# A minibinder on the helices of centromere protein S

The starting design was a 74-residue minibinder that laid two helices against the helical surface of fungal centromere protein S. Its structure and those of its mutants were predicted, and every verdict on binding was computed from those models rather than measured.

Target sequence: MDEEEDARERLKAALWFAVGKIVDEETMKKQRNATPQFIGALTDMVFTQIENVAKDLESFSSHAGRSTITTDDVLLLARRNEDLHNIIKQEVDQQKANKAKTRKGKQNQ

Starting design: SDKEGLKEFLKLVIPTAKAMMIVTRFEIKIVKRKAKEKGDDSEKVKTKLKILKKMYKIYKEFENAAKELLEELD

Predicted complex (target, then binder):
Amino acid sequence: MDEEEDARERLKAALWFAVGKIVDEETMKKQRNATPQFIGALTDMVFTQIENVAKDLESFSSHAGRSTITTDDVLLLARRNEDLHNIIKQEVDQQKANKAKTRKGKQNQ
Amino acid sequence: SDKEGLKEFLKLVIPTAKAMMIVTRFEIKIVKRKAKEKGDDSEKVKTKLKILKKMYKIYKEFENAAKELLEELD
Repeated sequence: MDEEEDARERLKAALWFAVGKIVDEETMKKQRNATPQFIGALTDMVFTQIENVAKDLESFSSHAGRSTITTDDVLLLARRNEDLHNIIKQEVDQQKANKAKTRKGKQNQ
Repeated sequence: SDKEGLKEFLKLVIPTAKAMMIVTRFEIKIVKRKAKEKGDDSEKVKTKLKILKKMYKIYKEFENAAKELLEELD
């Protein structure tokens, strides 16, 4: 388990660097430098959110007898947010409909 | 137990980051749609969109880092 904890810390460090870079791009407009504590707290919050979402998606896919996360699992993730669930569902359905319309257009009719 | 547990962790968080990017992109669409329906072009809406776009970038950078780390283990 030393390798898993080491990789987890390296991944968190990469996230910290990305968060810091993005925040610094905003503060270059002479607002104020973000403190290391702020960047660290934001990084911890984002990393925890990723871990929590990952646990949910693993549970959803495992319950469905799958080892692969699918859009059905993402829809389940949004199950309590009707606006989000409906717009994700609509976009998936629309992409399928657009593919059908593209085939009709290529028939020169 | 050794490398396999680590690979399983990385293989889980990579598609998780993708899912969070998808969710964030659609949240942006919802904010834009509701703002247009209300004619709301306030600074509050603009700030919310900026934050969501930055969160999208953070998830993308995280996904890239996780993929690079997984490749190192292979």

The binder's first helix ran from the target's Ala7 and Leu11, across a central hydrophobic patch around target Ile50 and Val53, to target Asp83, Leu84 and Ile87. The second helix returned past the target's Glu26, Ile22 and Leu15, ending near target Arg10. Each mutant was made from, and compared with, the best design so far, called the current lead. All changes were in the binder, and target residues are always identified as such.

## Along the two binder helices

The first mutant had valine in place of Thr16, isoleucine in place of Phe26 and glutamine in place of Lys34. Predicted binding was far weaker. Thr16 had nestled among target Ile50, Val53, Ala54 and Leu57, Phe26 had covered target Ile87 and Ile88, and Lys34 had formed a salt bridge with target Asp83. Neutral glutamine cannot supply that charge, but the mutant could not be placed reliably, so the cause stayed open.

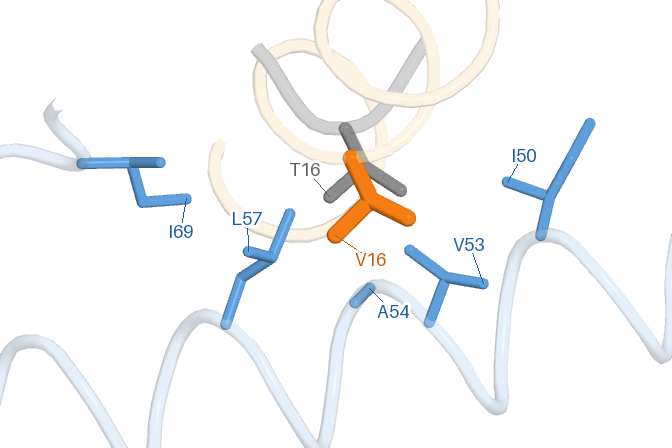
Valine in place of Thr16, overlaid on the earlier pose near target Ile50, Val53 and Leu57, with the old side chain gray, the new one orange and target residues blue. Dashes in these pictures mark polar contacts in a single prediction; the text goes by what most predictions agree on, which may be fewer bonds.

Tyrosine in place of Ser1, phenylalanine in place of Leu6 and alanine in place of Glu72 together weakened predicted binding. Tyr1 only grazed target Glu3, and Phe6 rested on target Ala7 as leucine had. Ala72 gave up the salt bridge to target Arg10, a loss the added rings may have been unable to repay.

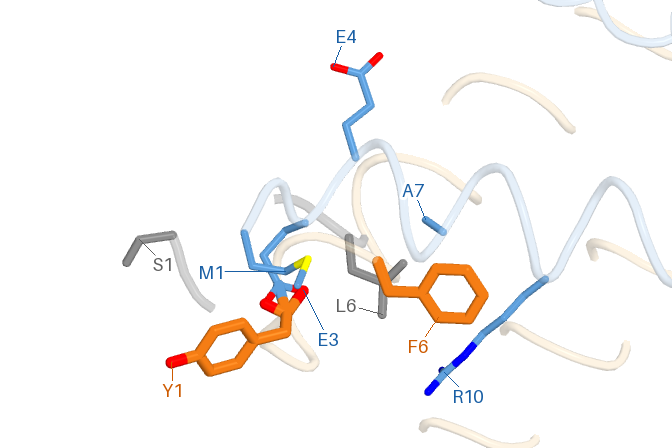
Phenylalanine in place of Leu6 and tyrosine in place of Ser1, near target Glu3, Ala7 and Arg10.

With glycine in place of Ile58 as the only change, predicted binding became much weaker. Ile58 had pressed against target Val19 and Ile22, and no dependable pose emerged without it. Glycine both removes a hydrophobic side chain and tends to loosen a helix, and either effect could have mattered.

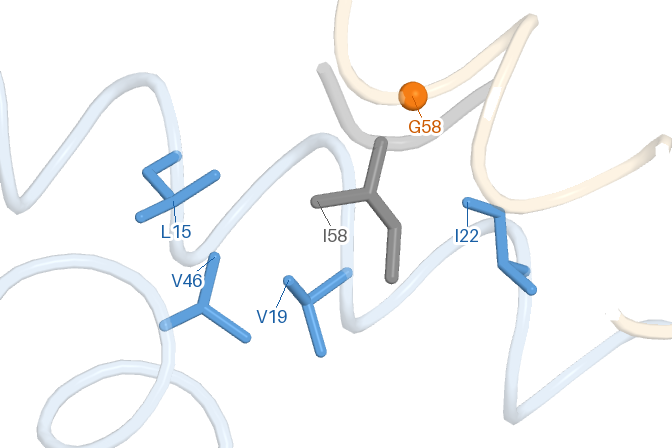
Glycine in place of Ile58, beside target Val19 and Ile22.

Next came tryptophan in place of Glu27, threonine in place of Lys57 and valine in place of Phe62, and predicted binding was far weaker. Glu27 had brushed target Leu84, Lys57 had leaned on target Ile22, and Phe62 had sat among target Leu11, Leu15, Phe47 and Ile50. Valine was perhaps too small for that hydrophobic cluster, although the uncertain model could not single it out.

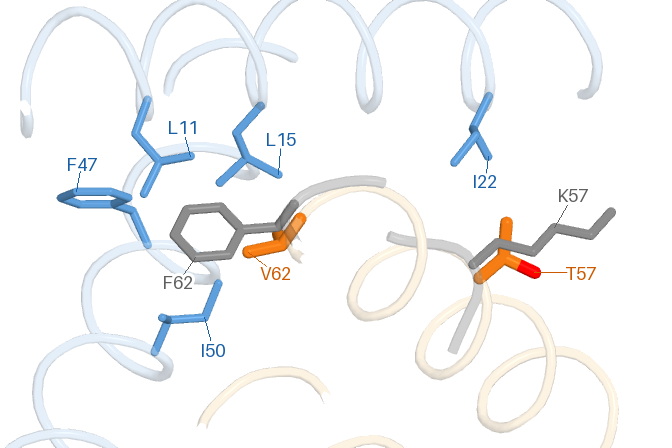
Valine in place of Phe62 and threonine in place of Lys57, with target Leu11, Leu15, Ile22, Phe47 and Ile50.

Glutamine in place of Leu69 gave stronger predicted binding. Leucine had touched target Ala7, whereas glutamine lay against target Arg10 and Leu11. Its methylene groups and polar tip plausibly suited this border between hydrophobic and charged surface. This mutant became the current lead.

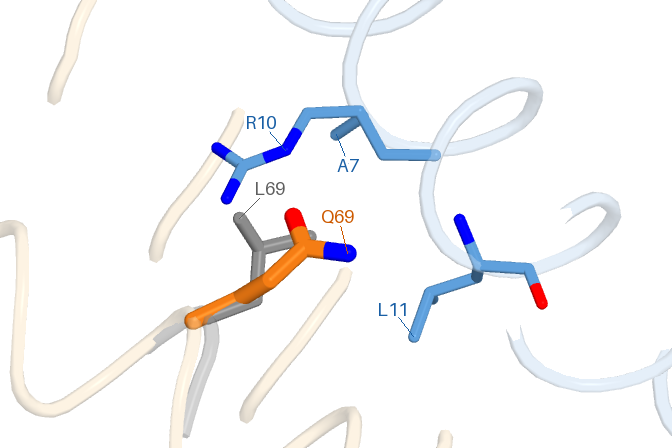
Glutamine in place of Leu69, near target Ala7, Arg10 and Leu11.

## The target's Ile87 patch and the central surface

A mutant with isoleucine in place of Phe26, valine in place of Ile30 and tyrosine in place of Glu72 was predicted to bind far more weakly. Ile26 kept the ring's partners and added target Leu84. However, Val30 held only target Ile87, letting go of target Asp83 and Leu84, and Tyr72 lost the bridge to target Arg10. Thr16 also slipped off target Ile50, so the damage may have been distributed.

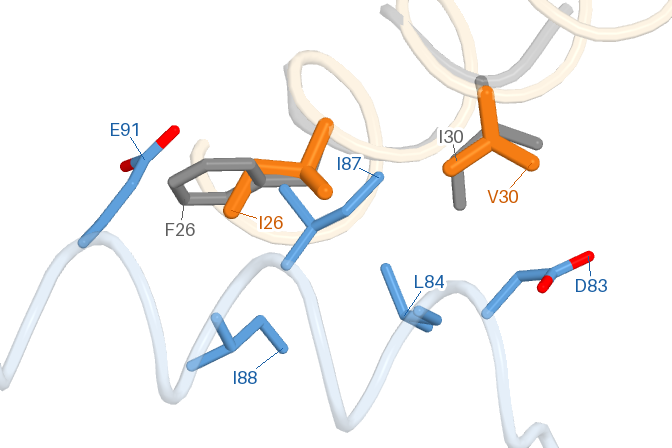
Isoleucine in place of Phe26 and valine in place of Ile30, against target Asp83, Leu84, Ile87 and Ile88.

Arginine in place of Lys29, alanine in place of Ile30 and leucine in place of Phe62 led to weaker predicted binding. Arg29 and Ala30 only skimmed target Ile87, where their predecessors had packed, and Leu62 no longer reached target Phe47. Glu61 also lost its salt bridge to target Lys21. Thinner packing probably outweighed the contacts gained elsewhere.

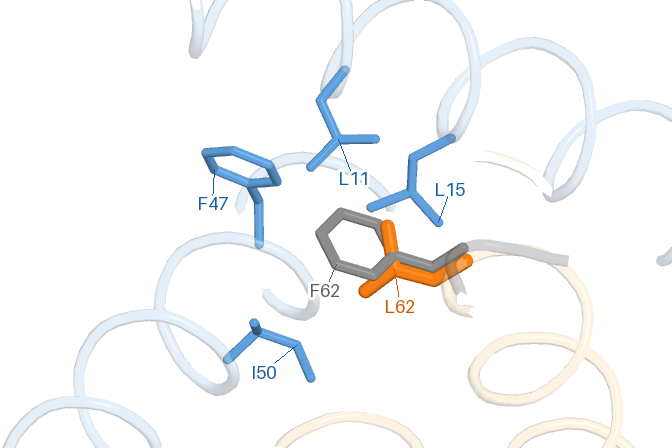
Leucine in place of Phe62, among target Leu11, Leu15, Phe47 and Ile50.

Leucine in place of Met20 left predicted binding about the same, and the current lead stood. Leucine preserved the hydrophobic contact with target Ile50 and Val53 but let go of target Gln49, which gained a hydrogen bond from Tyr59. Val23 meanwhile left target Leu84. The gains and losses apparently balanced.

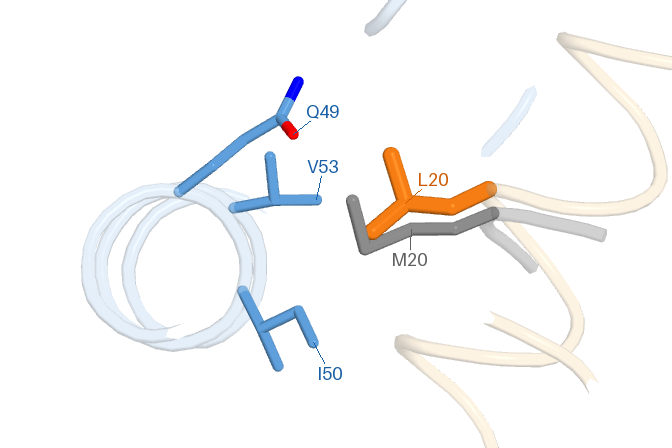
Leucine in place of Met20, beside target Gln49, Ile50 and Val53.

Tyrosine in place of Ile30, on its own, made predicted binding weaker. Isoleucine had fitted against target Asp83, Leu84 and Ile87, while tyrosine scarcely met the aspartate, and the neighboring bridge from Lys34 disappeared. Since valine and alanine had also made less contact here, the site seemed to suit a medium-sized aliphatic side chain.

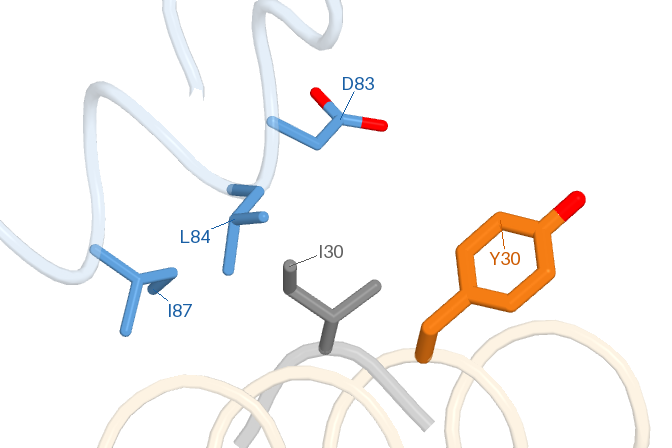
Tyrosine in place of Ile30, near target Asp83, Leu84 and Ile87.

Leucine in place of Met20 returned, now with lysine in place of Arg25 and glycine in place of Phe26, and predicted binding was stronger. Leu20 again met target Ile50 and Val53, and position 25 still had no steady partner. Gly26 only grazed target Leu84 and Ile87, but Ala19 gained target Val74, and the binder's Ile22 gained target Val74 and Ile88. Removing the ring may have let the helix settle differently, though glycine was never tested alone. All three changes passed into the current lead.

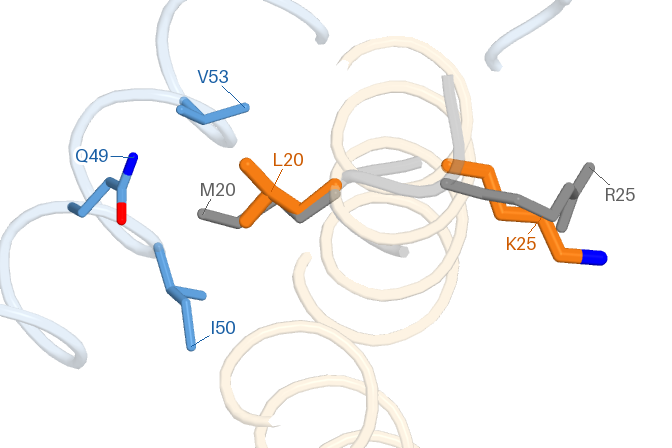
Leucine in place of Met20 and lysine in place of Arg25, with target Gln49, Ile50 and Val53.

## Hydrophobic contacts and their charged rim

Glutamine in place of Phe9, methionine in place of Thr16 and tryptophan in place of Gly26 produced much weaker predicted binding. Phe9 had lain on target Arg8 and Leu11, Thr16 in the central patch, and Gly26 close to target Leu84. Lost hydrophobic surface at position 9 or crowding at the others could have been responsible, but there was no trustworthy pose to check.

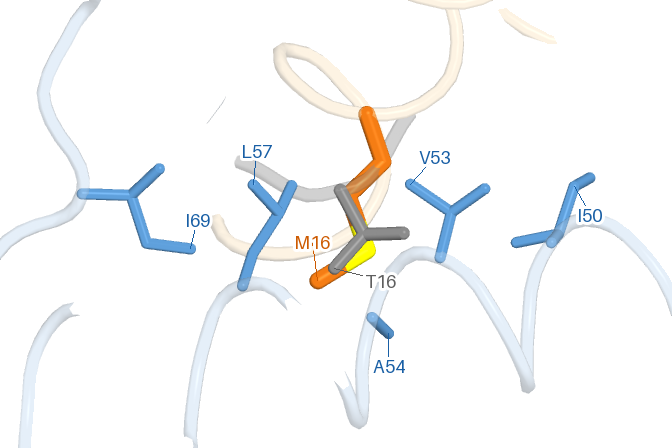
Methionine in place of Thr16, among target Ile50, Val53, Ala54 and Leu57.

The following mutant carried valine in place of Leu10, leucine in place of Lys29 and glycine in place of Glu61. Its predicted binding was far weaker. Val10 hardly reached target Leu11, Leu29 kept its packing but lost the salt bridge to target Glu91, and Gly61 abandoned target Ala18 and Lys21. The bridge from Glu72 to target Arg10 went too, suggesting a cumulative cost from lost charge pairs.

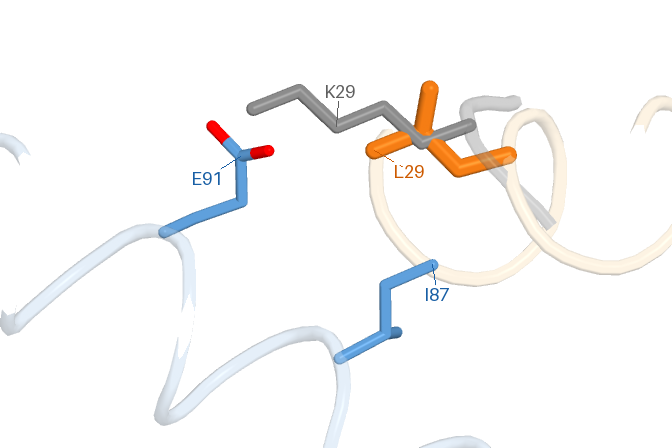
Leucine in place of Lys29, beside target Ile87 and Glu91.

With threonine in place of Gly26, glutamate in place of Lys34 and methionine in place of Ala66, predicted binding weakened sharply. Thr26 packed more fully on target Leu84, Ile87 and Ile88, as did Met66 on target Leu11. Glu34, however, set a negative charge beside target Asp83, and the binder's Ile22 left target Val74. Turning attraction into repulsion was a plausible, though unisolated, cause.

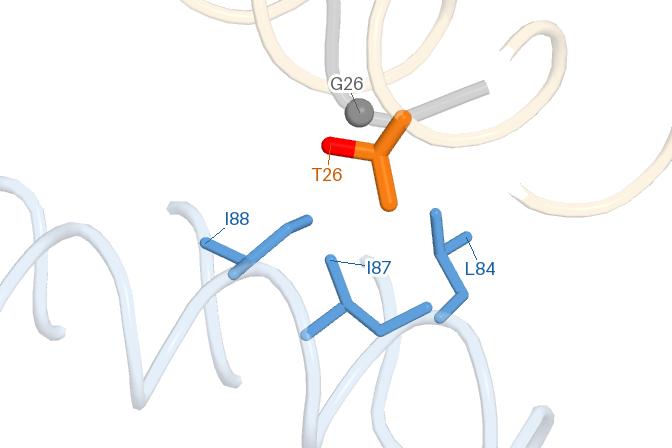
Threonine in place of Gly26, against target Leu84, Ile87 and Ile88.

Tyrosine in place of Phe9 left predicted binding essentially unchanged and was not kept. Tyrosine stayed on target Arg8 and formed a hydrogen bond with target Glu51, but both it and Leu10 lost their packing on target Leu11. New polar contact seemed merely to offset lost hydrophobic contact.

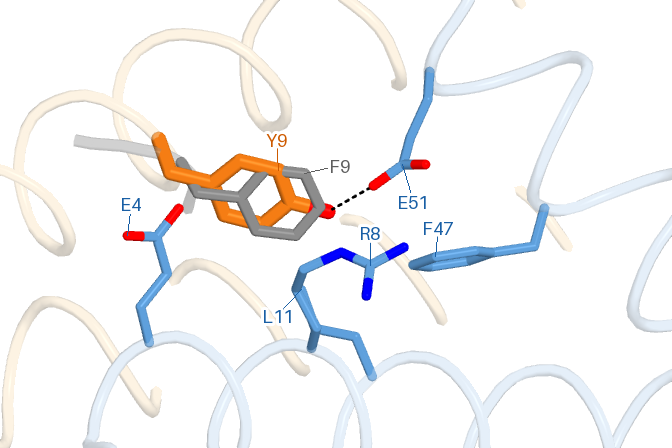
Tyrosine in place of Phe9, near target Arg8, Leu11 and Glu51.

Aspartate in place of Gly26, asparagine in place of Lys34 and isoleucine in place of Ala65 made predicted binding far weaker. No reliable arrangement was found, leaving only chemistry as a guide. Aspartate brought charge toward the hydrophobic target Leu84 and Ile87, asparagine removed the counter-charge for target Asp83, and isoleucine added bulk where alanine had just reached target Leu11 and Ala14.

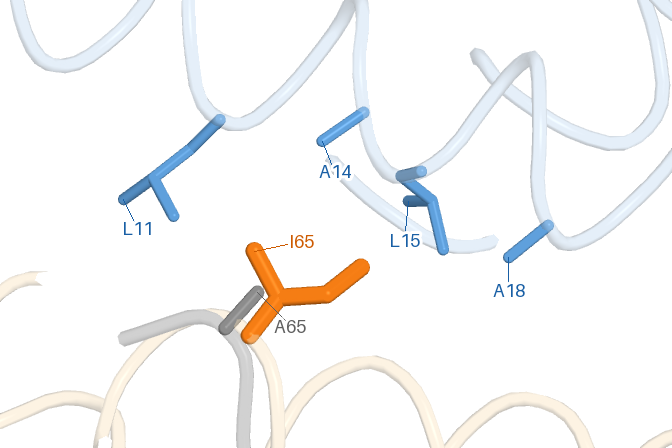
Isoleucine in place of Ala65, near target Leu11, Ala14, Leu15 and Ala18.

Another mutant combined tyrosine in place of Leu20, tryptophan in place of the binder's Ile22 and proline in place of Lys50. It was predicted to bind much more weakly, and its position on the target was uncertain. Large rings may have crowded target Ile50 and Val53 at one site and target Val74 and Ile88 at the other. Proline removed the charge that had paired with target Glu26 and could have distorted the second helix.

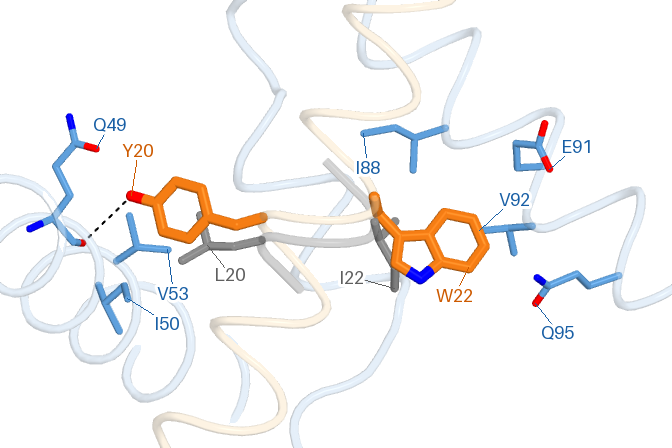
Tyrosine in place of Leu20 and tryptophan in place of binder Ile22, with target Ile50, Val53, Ile88 and Glu91.

## Around the target's amino terminus

Alanine in place of Leu6 strengthened predicted binding. Leucine had rested on target Ala7, while alanine met target Glu3. A small, helix-favoring residue may have let the chain ends fit together more comfortably, although the contact shift alone did not explain the gain. The change joined the current lead.

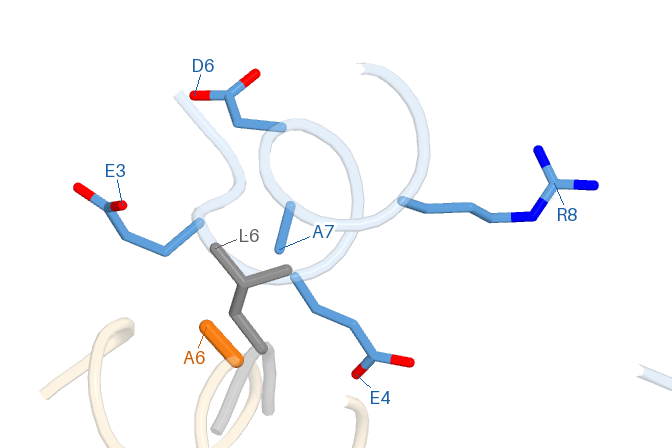
Alanine in place of Leu6, near target Glu3, Glu4 and Ala7.

Leucine in place of Phe9, isoleucine in place of Ala19 and phenylalanine in place of Tyr59 gave far weaker predicted binding. Leu9 kept the same partners and Ile19 stayed on target Val74, but Phe59 lacked the hydroxyl that had bonded to target Gln49. Pro15 also left target Ile69, the binder's Ile22 left target Ile88, and Lys25 lost a bridge to target Glu91. Extra bulk at position 19 might have lifted that stretch of helix.

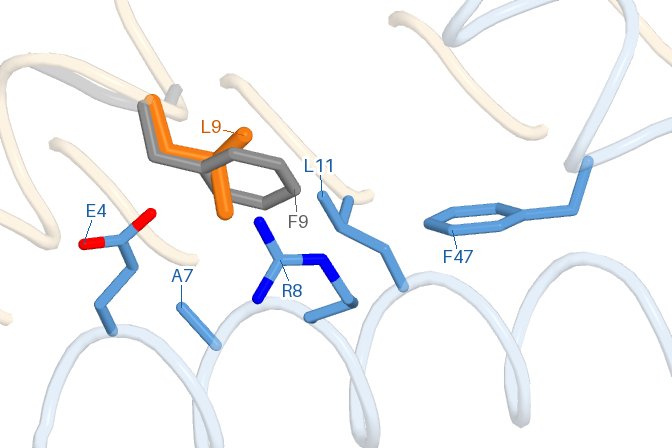
Leucine in place of Phe9, among target Glu4, Ala7, Arg8 and Leu11.

Serine in place of the binder's Asp2 made no appreciable difference to predicted binding and was not adopted. Both side chains lay against target Glu3, suggesting that charge mattered little at this tip.

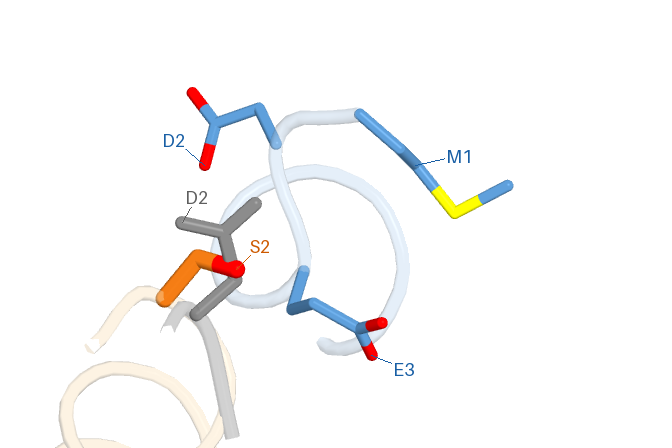
Serine in place of binder Asp2, beside target Met1, Asp2 and Glu3.

## The interface as a whole

The best design overall carried alanine in place of Leu6, leucine in place of Met20, lysine in place of Arg25, glycine in place of Phe26 and glutamine in place of Leu69. Its predicted binding was far stronger than that of the starting design, and its interface was modelled with confidence.

Final design: SDKEGAKEFLKLVIPTAKALMIVTKGEIKIVKRKAKEKGDDSEKVKTKLKILKKMYKIYKEFENAAKEQLEELD

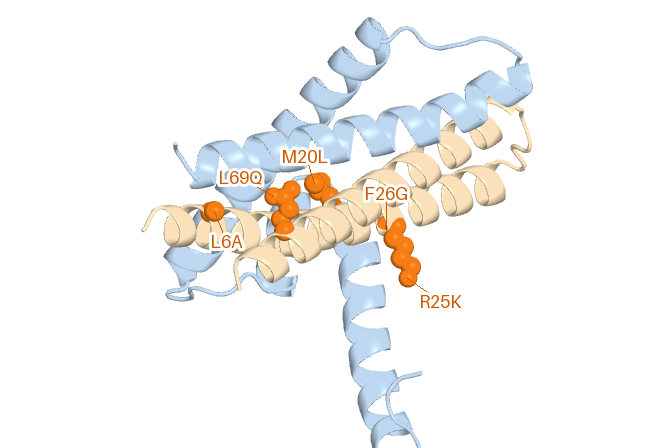
The final complex, with the target pale blue, the binder pale orange and the side chains that differ from the start as orange spheres.

The predictions favored well-fitted hydrophobic side chains on both binder helices. Single changes gave the clearest support to Ile58, on target Val19 and Ile22, and to Ile30, on target Leu84 and Ile87. Contacts and combined changes pointed less directly to a large ring at position 62, a compact residue at 16 and a small one at 19. Leucine or methionine served at position 20, and phenylalanine or tyrosine at 9.

Around that core, the models favored complementary polar groups: Lys34 for target Asp83, Lys25 and Lys29 for target Glu91, Lys50 and Lys54 for target Glu26, Glu61 for target Lys21, Glu72 for target Arg10, and Tyr59 for target Gln49. None of these pairs was tested alone. Near the target's amino terminus, alanine at 6 and glutamine at 69 each outperformed leucine, while glycine at 26 was favored as part of a combination.

The predictions argued against stripping the side chain from position 58 or putting a large ring at 30. More tentatively, they disfavored crowding the central patch, placing an acid beside target Asp83, introducing proline within a helix and trading salt bridges for hydrophobic bulk.